The target is holo-[acyl-carrier-protein] synthase from Erysipelotrichales, or possibly one domain of it.

Target sequence: MIKGIGCDIVDLNRLNDCLDEFACKILTFKEFEIYRNKKTDKQKREFLGGRFAGKEAFFKAVGIEEKLVSFNDVEILNDTNGKPFLNYVNSYISIAHENDYAIAYVIVEV

Starting minibinder sequence: MSKEQQDKMMQNLLAFMFYMAKEKANGGKKPSEKDLDEIMAMAQKEMDEAKKDPEEYKEVEKELDEWIKSQ

Backbone model:
Amino acid sequence: MIKGIGCDIVDLNRLNDCLDEFACKILTFKEFEIYRNKKTDKQKREFLGGRFAGKEAFFKAVGIEEKLVSFNDVEILNDTNGKPFLNYVNSYISIAHENDYAIAYVIVEV
Amino acid sequence: MSKEQQDKMMQNLLAFMFYMAKEKANGGKKPSEKDLDEIMAMAQKEMDEAKKDPEEYKEVEKELDEWIKSQ
Repeated sequence: MIKGIGCDIVDLNRLNDCLDEFACKILTFKEFEIYRNKKTDKQKREFLGGRFAGKEAFFKAVGIEEKLVSFNDVEILNDTNGKPFLNYVNSYISIAHENDYAIAYVIVEV
Repeated sequence: MSKEQQDKMMQNLLAFMFYMAKEKANGGKKPSEKDLDEIMAMAQKEMDEAKKDPEEYKEVEKELDEWIKSQ
């Protein structure tokens, strides 16, 4: 049974000029290591934008959850096929990039 | 932003500050899994102490703001 659904879209050009500051505010340590290994500003913006959109979509899907109070508590990694997954039970995520936008959808089941 | 959300954000920033300090002490090598456990514990302990004293809380907040701007 679907508990909730969320979506979000992020304009990559409107991200903070200081990407490292934004990264520290929203990423986990594992995500941060992936982020800082990106070779270009564009790749870093795509990663940050995707993670931000994914976490916003996640918060919308779960609603107000007392134990999920910050972006740093939500972790989005990629499996061996490159598909994103959340570190939250019964959740599903998809992230897409087109031009200078990132879009994410999250579904949470009961 | 709720007080609980602010406290959590500050704790996470403390953890990143300790993470980068550990990396520097390791000669640039990223912290081990054991180091991450210790870093998270230190961040929790410092945040717990800061929550007991509003003056210390404000000093931690100021130090984190300055640290992140220097990154």

Nothing here has been tested at the bench: all structures and all effects on binding are a model's predictions.

## Mutant 1: M9L/F16M

M9L/F16M is predicted to improve binding greatly, and it becomes the working design. Both changes lie in the binder's first helix. Leu9 rests against the target's Asn72, where methionine had no steady partner. Met16 keeps the phenylalanine's contacts with target Cys24, Phe29 and Phe32, giving up Leu27.

The binder also shifts. Its Tyr19 gains target Phe32 and Arg36, and its Leu36 gains Glu33, while its Lys8 leaves Ser70 and Asp73 and its Asn12 loses a hydrogen bond to Asn72. A slimmer, more flexible methionine may let the helix settle better, but the credit cannot be divided between the two changes.

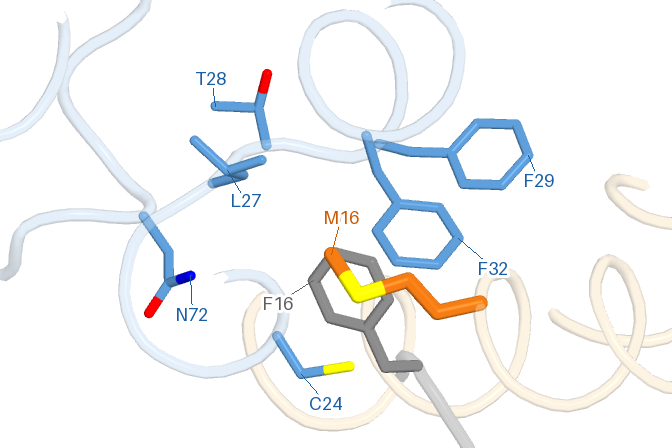
F16M beside target Cys24, Phe29 and Phe32, with the old side chain in gray, the new one in orange and target residues in blue. Each close-up shows one of several predicted models, with close polar atoms joined by dashes; the text follows the consensus of the predictions, so the two can differ.

## Mutant 2: Y19H/L36N

With Y19H/L36N, predicted affinity decreases sharply. In the working design, the binder's Tyr19 spans target Phe29, Phe32, Glu33 and Arg36, and Leu36 in its second helix lies against Glu33. The mutant cannot be placed reliably on the target. Both replacements are more polar, and histidine is shorter than tyrosine, so lost nonpolar packing is a plausible cause.

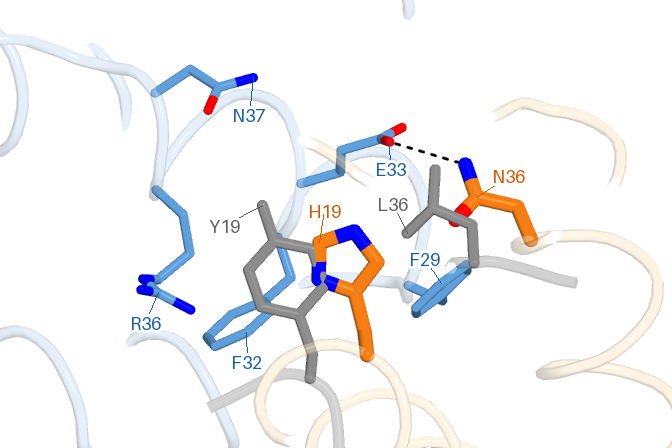
Y19H and L36N with target Phe29, Phe32, Glu33, Arg36 and Asn37.

## Mutant 3: M1R/E23Y

M1R/E23Y underperforms badly in silico. Met1, at the binder's tip, only grazes target Ser70, whereas Glu23 in the first helix forms a salt bridge with target Arg36. Tyrosine cannot supply that negative charge, which makes it the likelier culprit, although the mutant has no dependable bound structure to check this against.

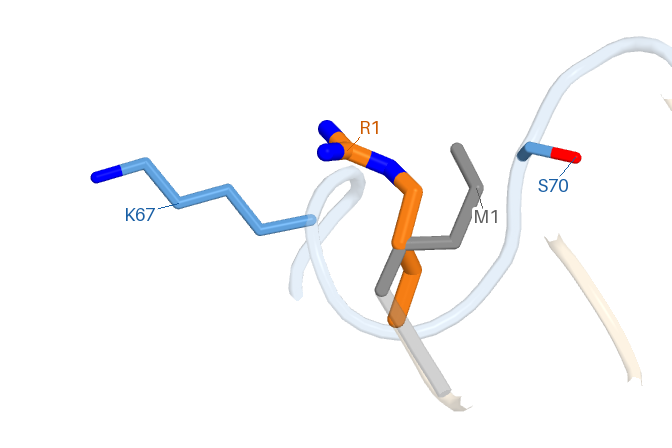
M1R near target Lys67 and Ser70, overlaid on the earlier design's pose.

## Mutant 4: L9I/L13V

L9I/L13V is predicted to weaken binding severely. The binder's Leu9 and Leu13, a helical turn apart, contact target Asn72 and Cys24 respectively, and after the changes the binding mode is uncertain. Isoleucine and valine branch at the beta carbon, putting bulk near the backbone and suiting a helix less well than leucine. Either could disturb the fit.

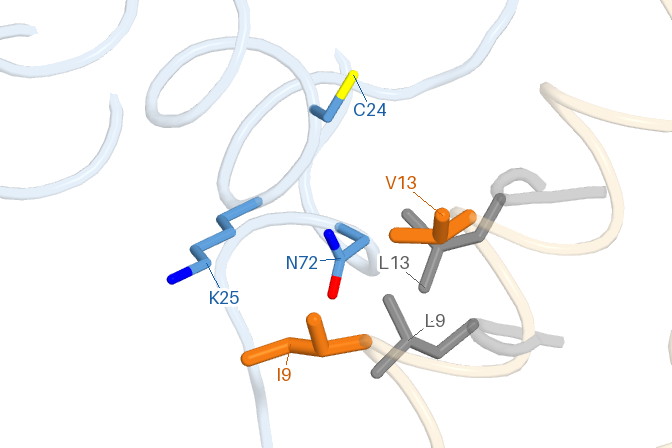
L9I and L13V facing target Cys24, Lys25 and Asn72.

## Mutant 5: M16I/I39T

M16I/I39T is far inferior by the score. The binder's Met16 lies among target Cys24, Phe29 and Phe32, while Ile39 in the second helix just brushes Phe29. No convincing complex emerges. Isoleucine may fit this patch less well than the longer methionine, and threonine may loosen the binder's own packing.

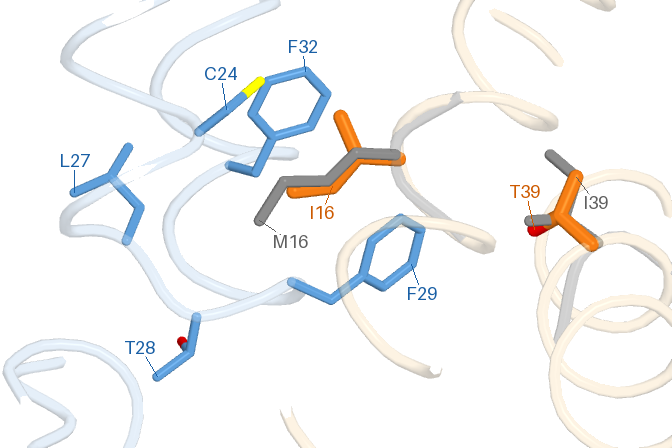
M16I and I39T around target Cys24, Phe29 and Phe32, superimposed on the earlier pose.

## Mutant 6: A15E

A15E is predicted to impair binding heavily. The binder's Ala15 sits against target Phe29, and with glutamate there the model finds no reliable arrangement. As the only change, it accounts for the loss. The likely reason is that a longer, charged side chain is pressed against an aromatic ring where a methyl group fits.

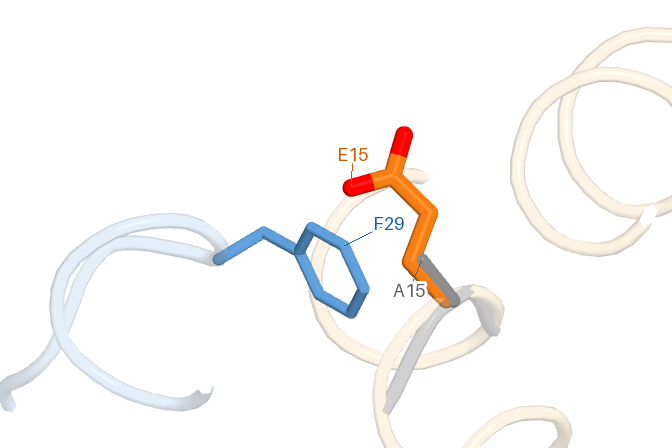
A15E next to target Phe29, shown in the earlier design's pose.

## Mutant 7: Y19V/E23Q

Predicted affinity decreases steeply for Y19V/E23Q. Valine is too short to cover the surface that the binder's Tyr19 contacts, from target Phe29 to Arg36. Glutamine retains the shape of the binder's Glu23 but lacks the charge for its salt bridge to Arg36. The placement becomes uncertain, perhaps because both holds on that arginine weaken together.

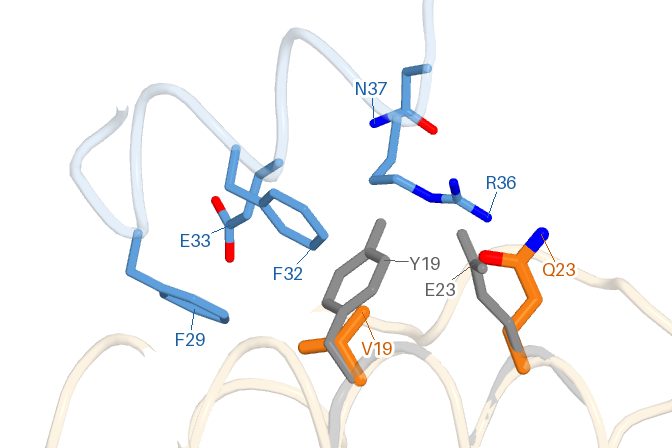
Y19V and E23Q with target Phe29, Phe32, Glu33 and Arg36, laid onto the earlier pose.

## Mutant 8: L13Q

L13Q is predicted to strengthen binding, and it joins the working design. Where the binder's leucine simply leaned on target Cys24, glutamine forms a hydrogen bond to that residue's backbone. Elsewhere, the binder's Lys8 regains its salt bridge with target Asp73, its Leu36 returns to Phe29, and Ile68 in its third helix reaches Cys24.

This single change suggests that the backbone beside the target's hydrophobic patch is better served by a polar partner. Glutamine offers an amide with enough reach, and is also comfortable in a helix.

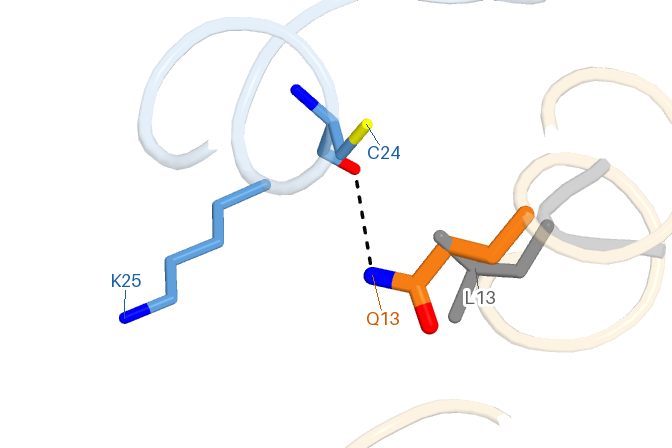
L13Q beside target Cys24 and Lys25.

## Mutant 9: M16V/E23Q

M16V/E23Q underperforms the working design in silico by a wide margin, and its position on the target is unresolved. Valine probably cannot fill the space that the binder's Met16 occupies among target Cys24, Phe29 and Phe32. Glutamine again removes the charge that pairs with target Arg36, so either change could be responsible.

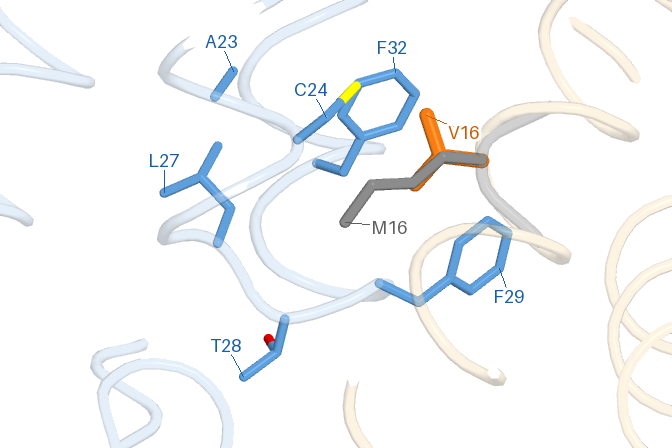
M16V among target Cys24, Phe29 and Phe32, overlaid on the earlier pose.

## Mutant 10: L9R/M20Y

L9R/M20Y is predicted to impair binding substantially. The binder's Arg9 still contacts target Asn72. Its Tyr20 keeps methionine's contacts with target Phe32 and Arg36, and adds both packing and a hydrogen bond with Asp20.

However, the binder's Gln13 loses its bond to the Cys24 backbone and its Tyr19 leaves Glu33, although its Ile68 picks up Lys25. The larger side chains may nudge the first helix out of position, costing more than the new contacts return.

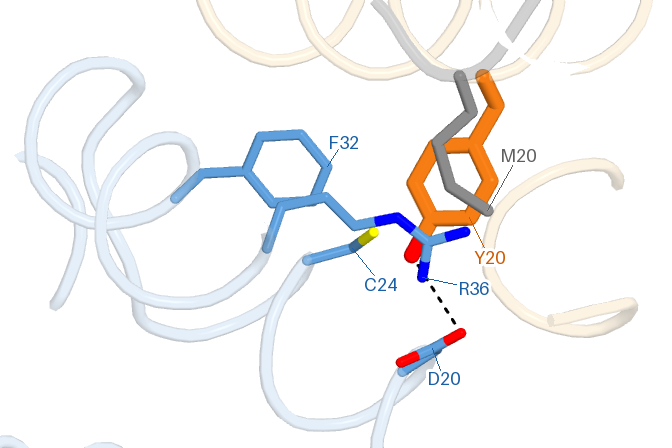
M20Y with target Asp20, Cys24, Phe32 and Arg36.

## Mutant 11: L9A/L36F

By the score, L9A/L36F is markedly inferior. The changed residues keep their partners: the binder's Ala9 touches target Asn72, and its Phe36 touches Phe29 and Glu33.

The differences appear elsewhere. The binder's Gln5 and Lys8 both lose their polar links to target Asp73, and its Gln13 loses the Cys24 backbone. New contacts, including a hydrogen bond from binder Asn12 to the Phe29 backbone, apparently do not compensate. Shrinking one side chain while enlarging another may alter how the binder sits.

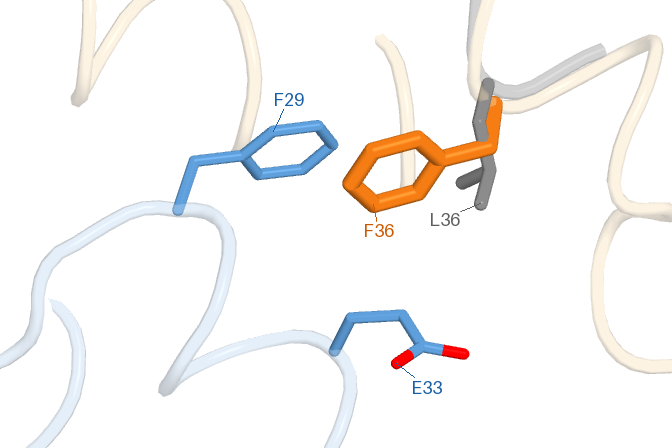
L36F against target Phe29 and Glu33.

## Mutant 12: M16I/E23R

M16I/E23R is predicted to weaken binding greatly. It puts a branched residue in place of the binder's Met16, opposite target Cys24, Phe29 and Phe32, and reverses the charge facing target Arg36. No trustworthy complex is obtained. Repulsion between the two arginines is a reasonable suspicion, but isoleucine may contribute too.

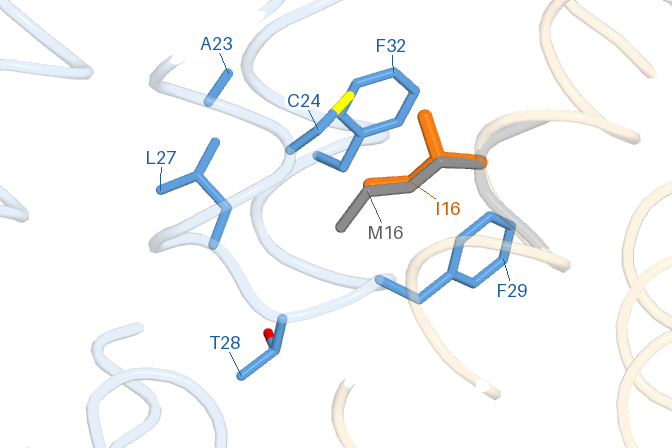
M16I near target Cys24, Phe29 and Phe32, placed in the earlier design's pose.

## Mutant 13: Q5K/M16I

For Q5K/M16I, predicted affinity decreases considerably. The binder's Gln5 hydrogen bonds to target Asp73 and to the backbone of Leu68 in a loop. Lysine only skims that area, despite carrying the opposite charge to Asp73.

Ile16 keeps methionine's three target partners, so isoleucine can be accommodated. Around it, the binder's Met20 loses target Arg36, while its Asn12 gains Thr28 and backbone hydrogen bonds to Leu27 and Phe29. The lost Gln5 bonds may matter, as may a subtly poorer fit at position 16.

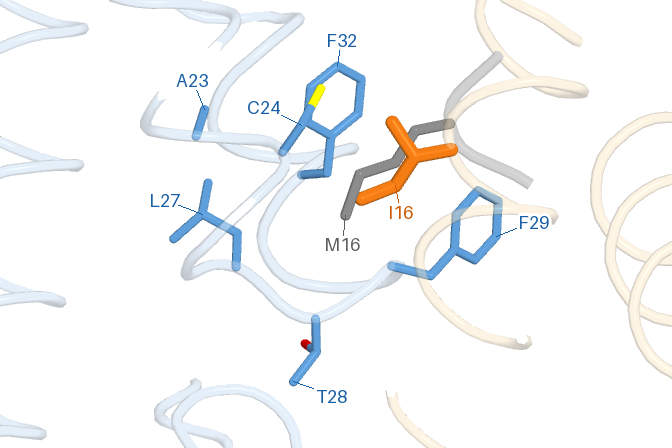
M16I with target Cys24, Leu27, Thr28, Phe29 and Phe32.

## Mutant 14: K30R/I68V

K30R/I68V outperforms the working design in silico, and both changes are carried forward. In the loop after the binder's first helix, Arg30 contacts target Asn37 just as lysine did. In the third helix, Val68 keeps isoleucine's contacts with target Glu21 and Cys24 and adds Lys25. The smaller side chain may let this helix lie closer, though the gain could also come from the arginine.

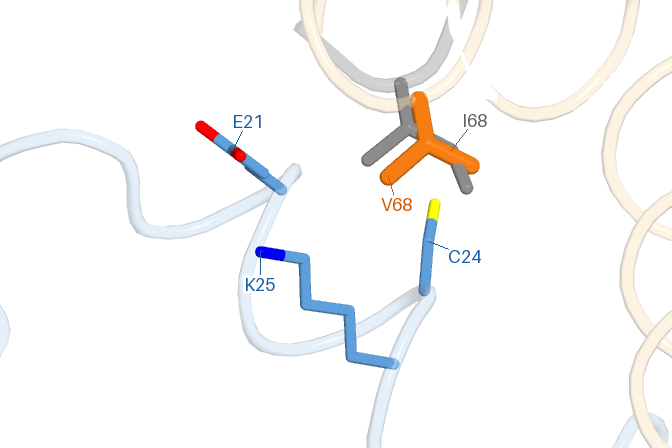
I68V beside target Glu21, Cys24 and Lys25.

## Mutant 15: Q5L/Y19F

Q5L/Y19F is predicted to impair binding severely. The binder's Leu5 lies against target Leu68, Val69 and Asp73 but cannot form glutamine's hydrogen bond to the Leu68 backbone. Its Phe19 retains target Phe29, Phe32 and Arg36 and loses Glu33. Each change removes a polar group, suggesting that nonpolar packing alone is not enough at one or both sites.

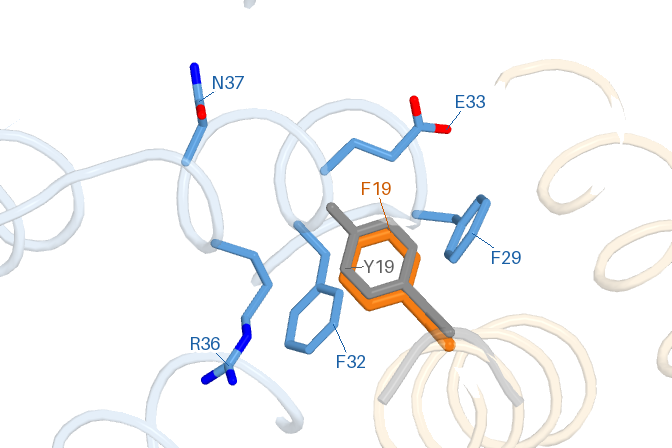
Y19F among target Phe29, Phe32, Glu33 and Arg36.

## Mutant 16: Y19F/E23K

Y19F/E23K is much inferior by the score, with no well-defined binding mode. The binder's Tyr19, which contacts target Glu33, loses its hydroxyl, and a positive lysine replaces the glutamate paired with target Arg36. Since Phe19 still gives a defined complex in mutant 15, the charge reversal is the stronger suspect for the lost placement.

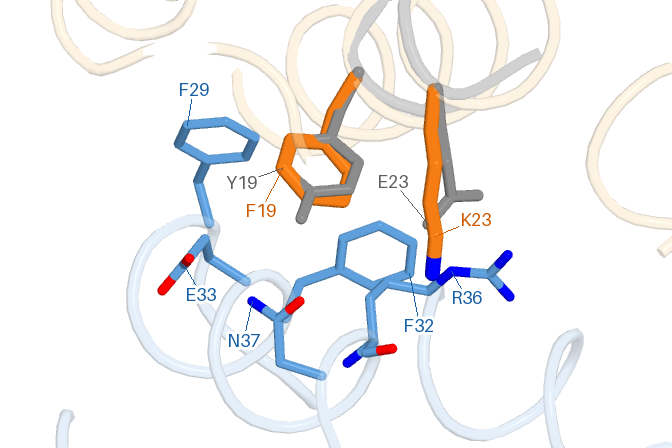
Y19F and E23K facing target Phe29, Phe32, Glu33 and Arg36, superimposed on the earlier pose.

## Mutant 17: N12F/R30E

A large decrease in predicted affinity follows N12F/R30E. The binder's Asn12 lightly touches target Leu27, Thr28, Phe29 and Asn72, and its Arg30 rests on Asn37. The mutant is not docked with any certainty. Phenylalanine may be too bulky for that gap, or Glu30 may be repelled by the nearby target Glu33; the contacts do not settle which.

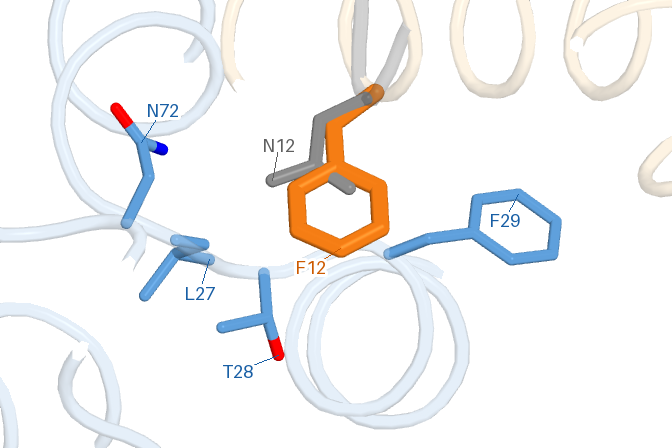
N12F near target Leu27, Thr28, Phe29 and Asn72, overlaid on the earlier pose.

## Mutant 18: K8Y/V68I

K8Y/V68I is predicted to weaken binding. The binder's Tyr8 gives up lysine's salt bridge with target Asp73 for glancing contact with Thr28, Asn72 and Asp73. Restoring Ile68 keeps target Glu21 and Cys24 but drops Lys25. This is consistent with valine helping in mutant 14, though the lost salt bridge could equally explain the result.

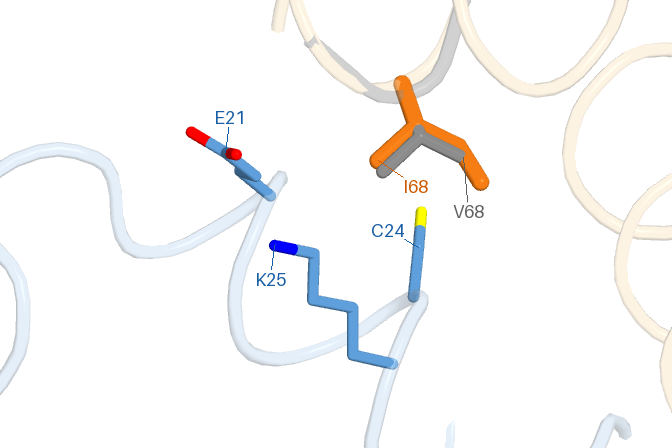
V68I with target Glu21, Cys24 and Lys25.

## Mutant 19: Q13W/E23M

Q13W/E23M underperforms heavily in silico. Tryptophan puts a bulky ring where the binder's Gln13 bonds to the target's Cys24 backbone, and methionine cannot replace Glu23 in the salt bridge to target Arg36. The bound arrangement becomes uncertain, plausibly because two polar anchors go at once.

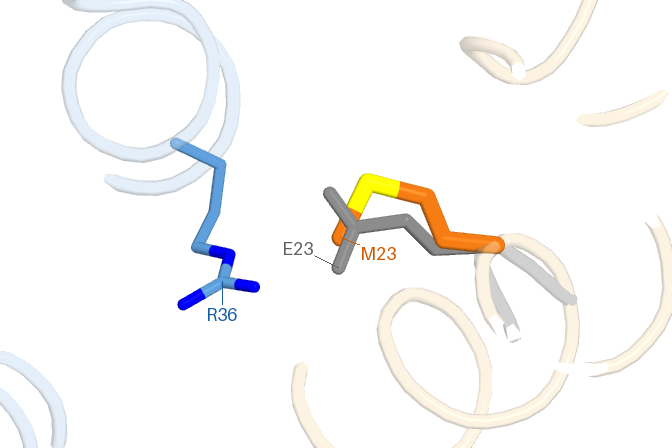
E23M opposite target Arg36, shown in the earlier design's pose.

## The final design and what the target favors

The best design overall is mutant 14, which carries M9L/L13Q/F16M/K30R/I68V. It is predicted to bind far better than the starting design, and its interface is modelled with confidence.

Final sequence: MSKEQQDKLMQNQLAMMFYMAKEKANGGKRPSEKDLDEIMAMAQKEMDEAKKDPEEYKEVEKELDEWVKSQ

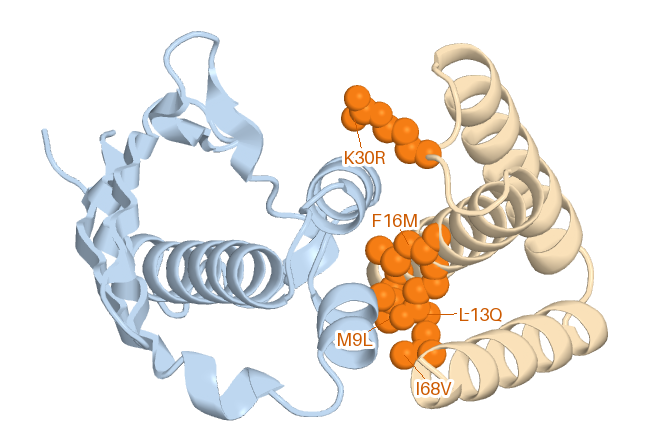
The whole final complex, with the target in pale blue, the binder in pale orange and side chains that differ from the start as orange spheres.

The predictions favor a closely fitted, mostly nonpolar cover for target Cys24, Phe29 and Phe32. On the binder, this means a small alanine at position 15, a flexible methionine at 16, and tyrosine at 19, whose reach extends to target Glu33 and Arg36. The binder's Met20, Leu36, Ile39 and Met40 complete the cover. Toward the edges, the favored design has leucine at 9 against target Asn72, arginine at 30 against Asn37, and a compact valine at 68 against Glu21, Cys24 and Lys25.

Around this patch, the predictions favor specific polar partners: binder Gln13 for the target's Cys24 backbone, Gln5 for the Leu68 backbone, Lys8 for Asp73 and Glu23 for Arg36. They argue against glutamate at binder position 15, beta-branched residues at 16, replacing Tyr19, and removing or reversing the charge at 23. Only L13Q and A15E are tested alone, so the other preferences are inferred from contacts and paired changes. Extra contacts appear to be a poor bargain here when they come at the expense of the polar anchors.